# Designing a helical minibinder against HypA

The site on hydrogenase maturation factor HypA poses a mixed chemical problem: its helices expose greasy methionine, leucine and phenylalanine side chains among acidic residues. A binder has to cover the former without stranding the latter. The structures and binding effects described here are a model's predictions, and none has been measured.

Target sequence: MHELALGEAIVDTVRRHAGGRSVRRVTARIGHMRQVVPDALQFAWEMLTDGSDLAGCRLEIDHVPAVITCRGCGSTTTLEFPILLCDACDSADVELVSGEEFLVATMDVAEEVSSSSSTTTGDDSAVS

Starting binder, 64 residues: NKELYLAFKLMFYFYKEYIRNNPRKKRLAKEFFKIFLRLVRDGGGSAEEALSLLYRFIEAIKSQ

Each trial mutates the binder and is compared with the parent sequence, the best design up to that point.

## The hydrophobic patch and its acidic rim

Trial 1 combines Lys9Gly and Leu37Gly. Lys9 forms a salt bridge with target Glu3, and Leu37 rests on target Leu4 and Leu48. The variant is predicted to bind less well than the parent. Both glycines make only glancing contact and the binder shifts, plausibly through lost side chains or looser helices.

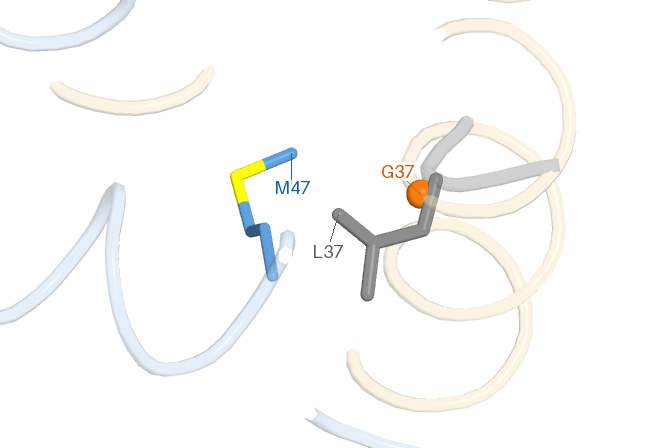
Leu37Gly near target Met47, with the old binder laid onto the new pose; close-ups show old side chains gray, new ones orange and target residues blue. Only one of the repeated predictions is pictured each time, with dashes for its possible hydrogen bonds; some don't hold up in repeat predictions, and the text doesn't count them.

Trial 2 pairs Phe12Met with Phe33Leu. Phe12 covers target Asp39, Ala40 and Phe43, while Phe33 covers target Phe43, Met47 and Leu48. The modelled interaction suffers badly. No reliable pose emerges, so hydrophobic character alone seems insufficient at one or both positions.

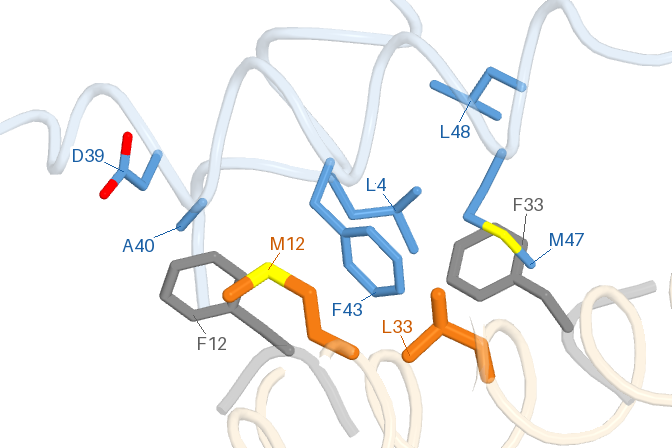
Phe12Met and Phe33Leu with target Leu4, Asp39, Ala40, Phe43, Met47 and Leu48.

Trial 3 makes Met11Glu and Phe36Tyr. Met11 grazes target Phe43, and Phe36 lies against target Met1. Binding is predicted to weaken sharply. The binder cannot be placed with confidence, perhaps because both mutations add polar groups beside greasy surface.

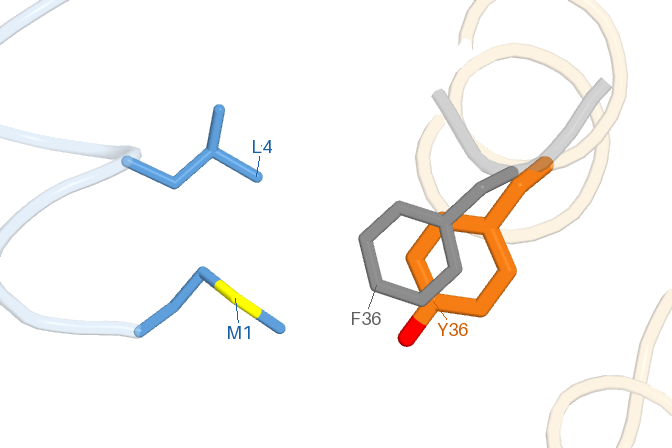
Phe36Tyr near target Met1 and Leu4, with the variant laid onto the earlier pose.

Trial 4 introduces Lys9His, Lys16Phe and Lys34Ile. These lysines respectively pair with target Glu3, pair with Asp39 and brush Asp50. The prediction classes the set as strongly affinity-reducing. The pose is uncertain; removing so much positive charge opposite an acidic surface may be responsible.

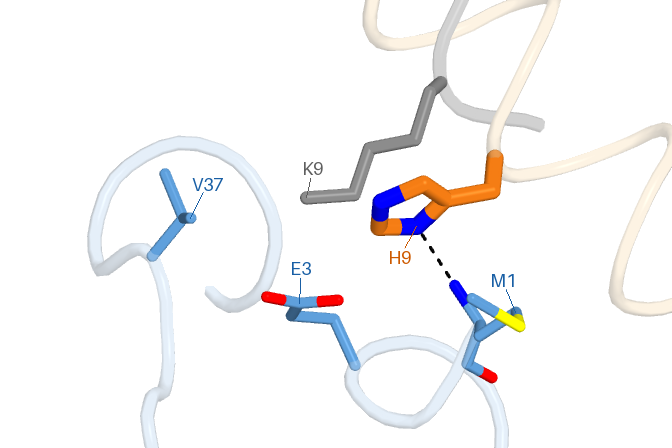
Lys9His with target Met1, Glu3 and Val37.

Trial 5 combines Phe33Ile and Phe36Tyr, altering the rings over target Phe43, Met47 and Leu48 and against target Met1. This binder falls far short of the parent in predicted binding. Again there is no trustworthy pose. Phe36Tyr recurs from trial 3, making it suspect, but neither trial isolates it.

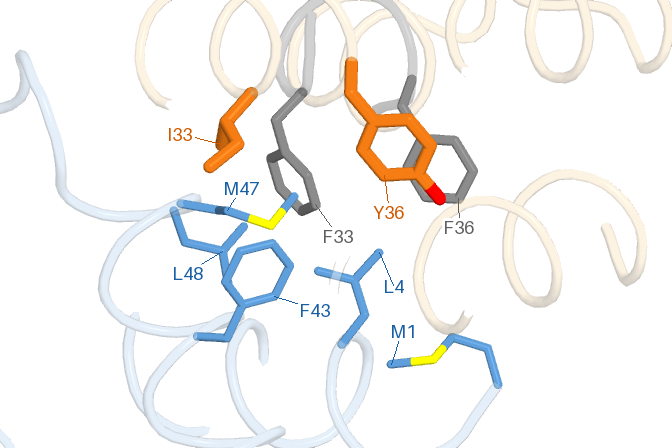
Phe33Ile and Phe36Tyr with target Met1, Leu4, Phe43, Met47 and Leu48.

Trial 6 makes Leu4Tyr, Tyr15Met and Leu37Tyr. Binder Leu4 skims target Met1, Tyr15 covers target Phe43 and Met47 and hydrogen-bonds to Glu46, and Leu37 meets target Leu4 and Leu48. The computed interaction deteriorates severely. No dependable pose remains. Methionine cannot supply the hydroxyl's hydrogen bond, and the new tyrosines may crowd their surroundings.

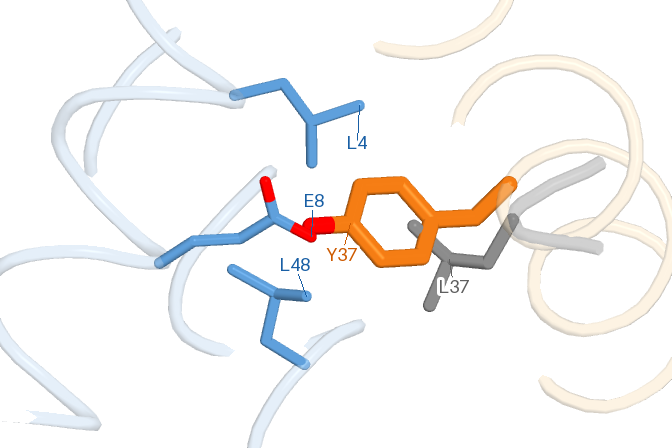
Leu37Tyr near target Leu4, Glu8 and Leu48, with the variant laid onto the earlier pose.

## The first helix and the target's amino terminus

Trial 7 tests Lys9Tyr alone, replacing the salt bridge to target Glu3. It is predicted to strengthen binding and joins the parent sequence. Tyr9 both hydrogen-bonds to Glu3 and lies against it, while binder Val40 reaches target Met1. The long aromatic side chain apparently keeps a polar link while adding packing.

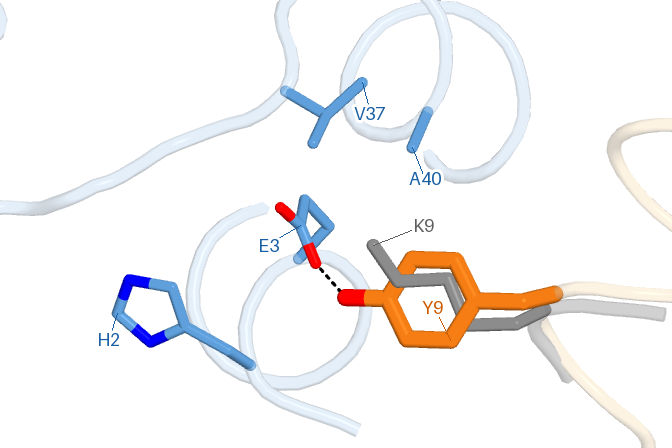
Lys9Tyr with target His2, Glu3, Val37 and Ala40.

Trial 8 combines Phe8Val, Phe12Tyr and Leu37His. Phe8 spans target Met1, Glu3, Leu4, Phe43 and Ala44; Phe12 covers target Val37, Asp39, Ala40 and Phe43; Leu37 meets target Leu4 and Leu48. The set is computed to be strongly affinity-reducing. Tyr12 and His37 gain hydrogen bonds to target Asp39 and Glu8, but Val8 reaches only Met1 and Leu4, and binder Lys16 loses its salt bridge. The new bonds probably cannot repay these losses.

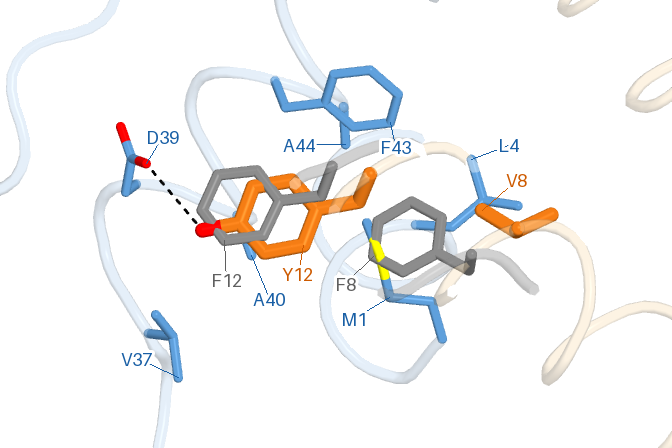
Phe12Tyr and Phe8Val with target Met1, Leu4, Val37, Asp39, Ala40, Phe43 and Ala44.

Trial 9 pairs Tyr5Asp with Ala29Met. Tyr5 leans on target Met1, and Ala29 scarcely reaches target Met47. The variant outperforms the parent in predicted binding, and both mutations are kept. Asp5 hydrogen-bonds to the Met1 backbone, while Met29 and binder Met11 settle on target Phe43, which binder Phe33 leaves. Either the backbone bond or the added packing could explain the gain.

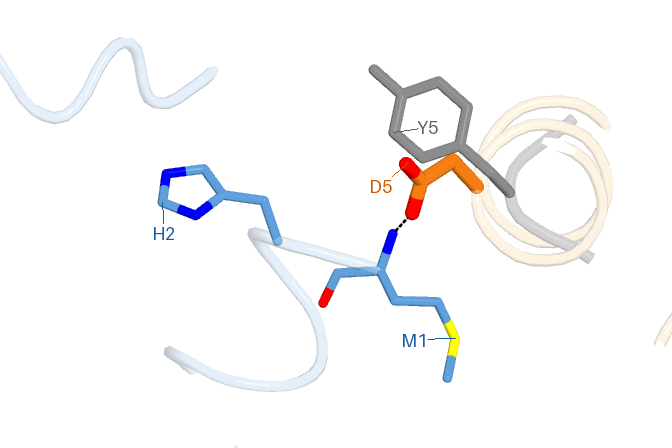
Tyr5Asp with target Met1 and His2.

Trial 10 makes Phe12Ala, Lys25Leu and Lys26Arg. Phe12 covers target Asp39, Ala40 and Phe43, Lys25 has no lasting contact, and Lys26 pairs with target Glu46. The modelled interaction benefits, and all three carry forward. Ala12 still touches Ala40 and Phe43, Arg26 pairs with target Asp50, and Leu25 stays off the target. Binder Phe8 and Tyr9 gain contact with target Met1, and Tyr9 with Ala40, so the smaller residue may let the helix sit closer, though its contribution is not isolated.

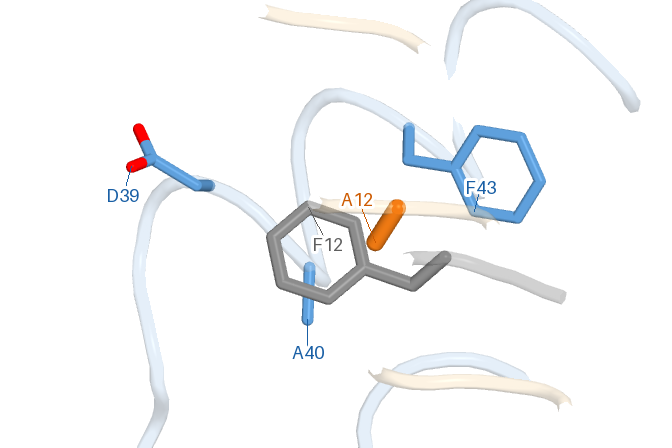
Phe12Ala with target Asp39, Ala40 and Phe43.

Trial 11 tests Leu4Ala, shortening a binder residue that only grazes target Met1. Binding is predicted to weaken. Alanine grazes Met1 too, but binder Leu37 leaves target Leu4 and Arg26 loses target Asp50. The local contacts do not explain this; the leucine may support the binder's own packing.

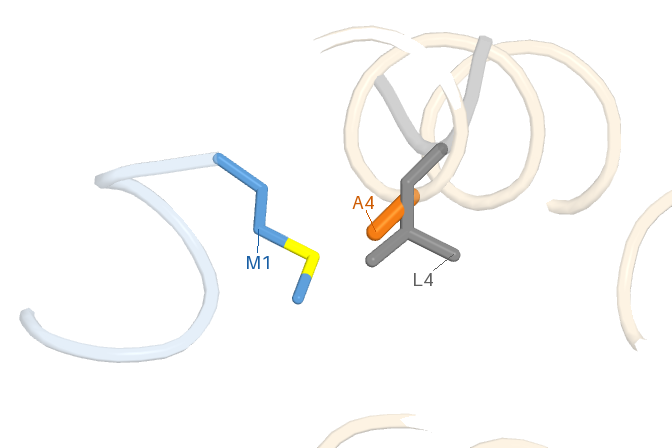
Leu4Ala with target Met1.

## Around target Phe43, Met47 and Asp50

Trial 12 combines Met29Arg and Phe33Tyr, changing residues that both cover target Phe43 and Met47. The prediction rates the pair strongly affinity-reducing. Arg29 pairs with target Asp50, which binder Arg26 no longer bridges, and Tyr33 keeps only Met47. Hydrophobic cover seems to be traded for a salt bridge the binder already had.

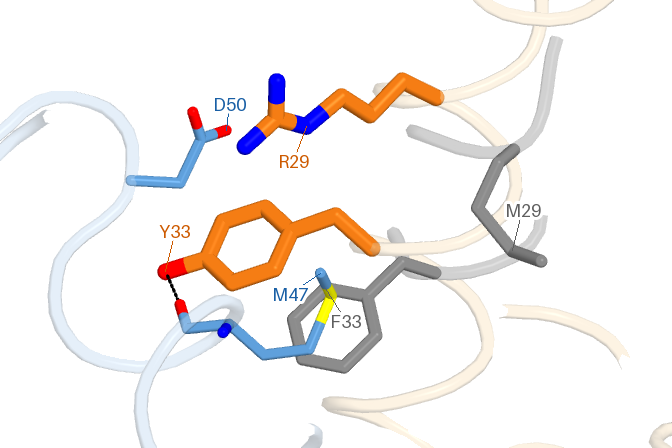
Phe33Tyr and Met29Arg near target Met47 and Asp50, with the old binder laid onto the new pose.

Trial 13 pairs Met11Trp with Arg26His. Met11 rests on target Phe43, and Arg26 bridges to target Asp50. This binder trails the parent in predicted binding. Trp11 keeps Phe43, but His26 only brushes Met47 and Asp50, and binder Lys30 loses its hydrogen bond to the Asp50 backbone. Shorter, mostly neutral histidine is the likelier cause.

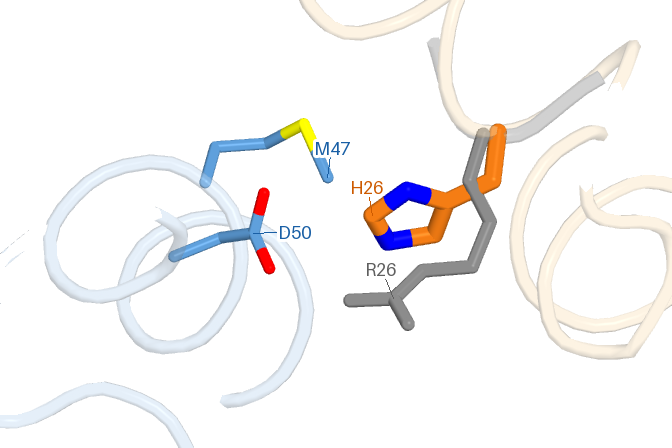
Arg26His with target Met47 and Asp50.

## The interface edges and supporting positions

Trial 14 makes Leu4Ala and Val40Leu. Binder Leu4 skims target Met1, and Val40 contacts target Leu4. The computed interaction suffers. Both new residues merely brush Met1, and neither position 37 nor 40 now packs against target Leu4. Since Leu4Ala is unfavorable alone, Val40Leu's share is unclear.

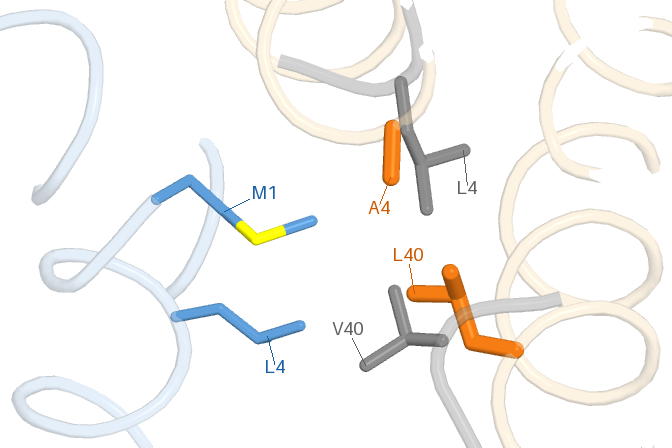
Val40Leu and Leu4Ala with target Met1 and Leu4.

Trial 15 tests Met29Trp, replacing the methionine over target Phe43 and Met47. Binding is predicted to weaken greatly. Tryptophan keeps both partners, yet binder Phe8, Tyr9 and Ala12 lose contact with target Glu3, Met1 and Ala40, respectively. The rigid, bulky ring may lever the first helix away.

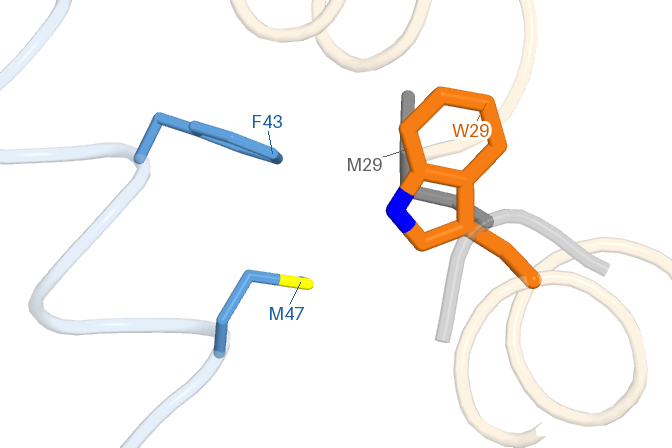
Met29Trp with target Phe43 and Met47.

Trial 16 tests Leu51Ser in the binder's third helix, where leucine makes no sustained target contact. The prediction classes it as roughly affinity-neutral, and the parent is retained. Serine also stays clear of the target, which probably explains the indifference.

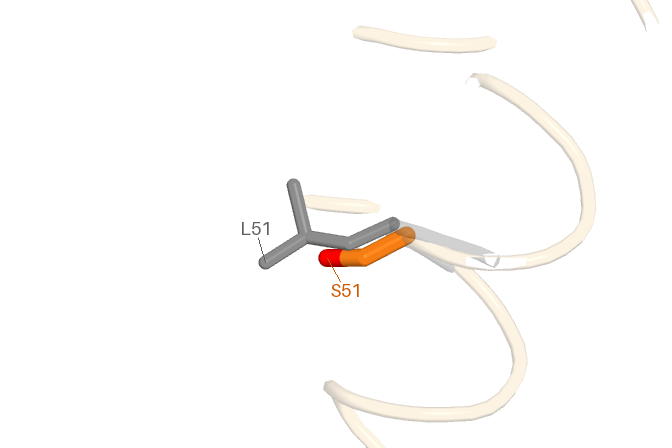
Leu51Ser, with no target residue close enough to draw.

Trial 17 combines Leu4Ala and Leu39Met. Binder Leu4 lightly touches target Met1, while Leu39 has no persistent contact. The variant underperforms the parent in modelled binding. Those contacts are unchanged, although binder Val40 gains target Met1. Leu4Ala alone could account for the decline.

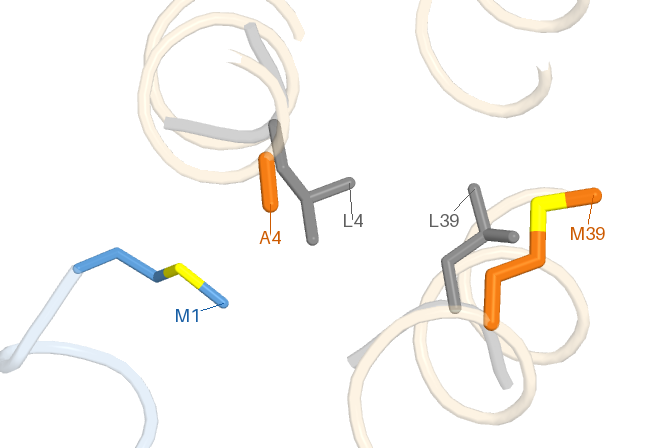
Leu4Ala and Leu39Met with target Met1.

## The contact at target Glu46

Trial 18 tests Tyr15Asn. Tyr15 lies across target Phe43, Glu46 and Met47 and hydrogen-bonds to Glu46. The predicted interaction worsens. Asparagine keeps Phe43 and the hydrogen bond but loses the other packing, while binder Asp5 and Arg26 lose their polar links. The ring's breadth therefore seems to matter beyond its hydroxyl.

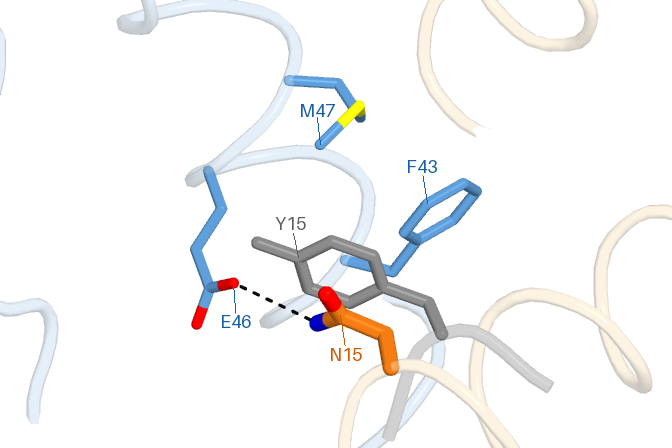
Tyr15Asn with target Phe43, Glu46 and Met47.

## What the target wants

The best design comes from trial 10 and carries Tyr5Asp, Lys9Tyr, Phe12Ala, Lys25Leu, Lys26Arg and Ala29Met. It is predicted to bind far better than the starting binder, with a confidently modelled interface.

Final sequence: NKELDLAFYLMAYFYKEYIRNNPRLRRLMKEFFKIFLRLVRDGGGSAEEALSLLYRFIEAIKSQ

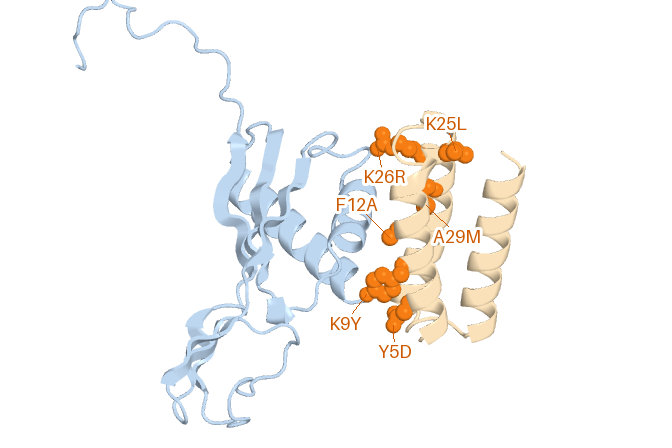
The final complex, with the target pale blue, the binder pale orange and side chains that differ from the start as orange spheres.

The predictions favor well-fitted hydrophobic cover of target Phe43 and Met47, shared among binder Phe8, Met11, Tyr15, Met29 and Phe33. Position 29 suits flexible methionine, and alanine suffices at 12. Binder Phe36, Leu37 and Val40 extend this cover to target Met1 and Leu4.

At the rim, they favor tyrosines at binder positions 9 and 15, which both pack against and hydrogen-bond to target Glu3 and Glu46. Binder Asp5 bonds to the target's Met1 backbone. Long, positive side chains complete the interface: binder Lys16 pairs with target Asp39, Arg20 with Glu46, and Arg26 and Lys30 with Asp50.

The clearest changes to avoid, each predicted to weaken binding on its own, are tryptophan at binder position 29, asparagine at 15 and alanine at 4. Replacing Phe8, Phe33, Phe36 or Leu37, or stripping several positive charges, also looks risky, though that evidence comes only from combined mutations.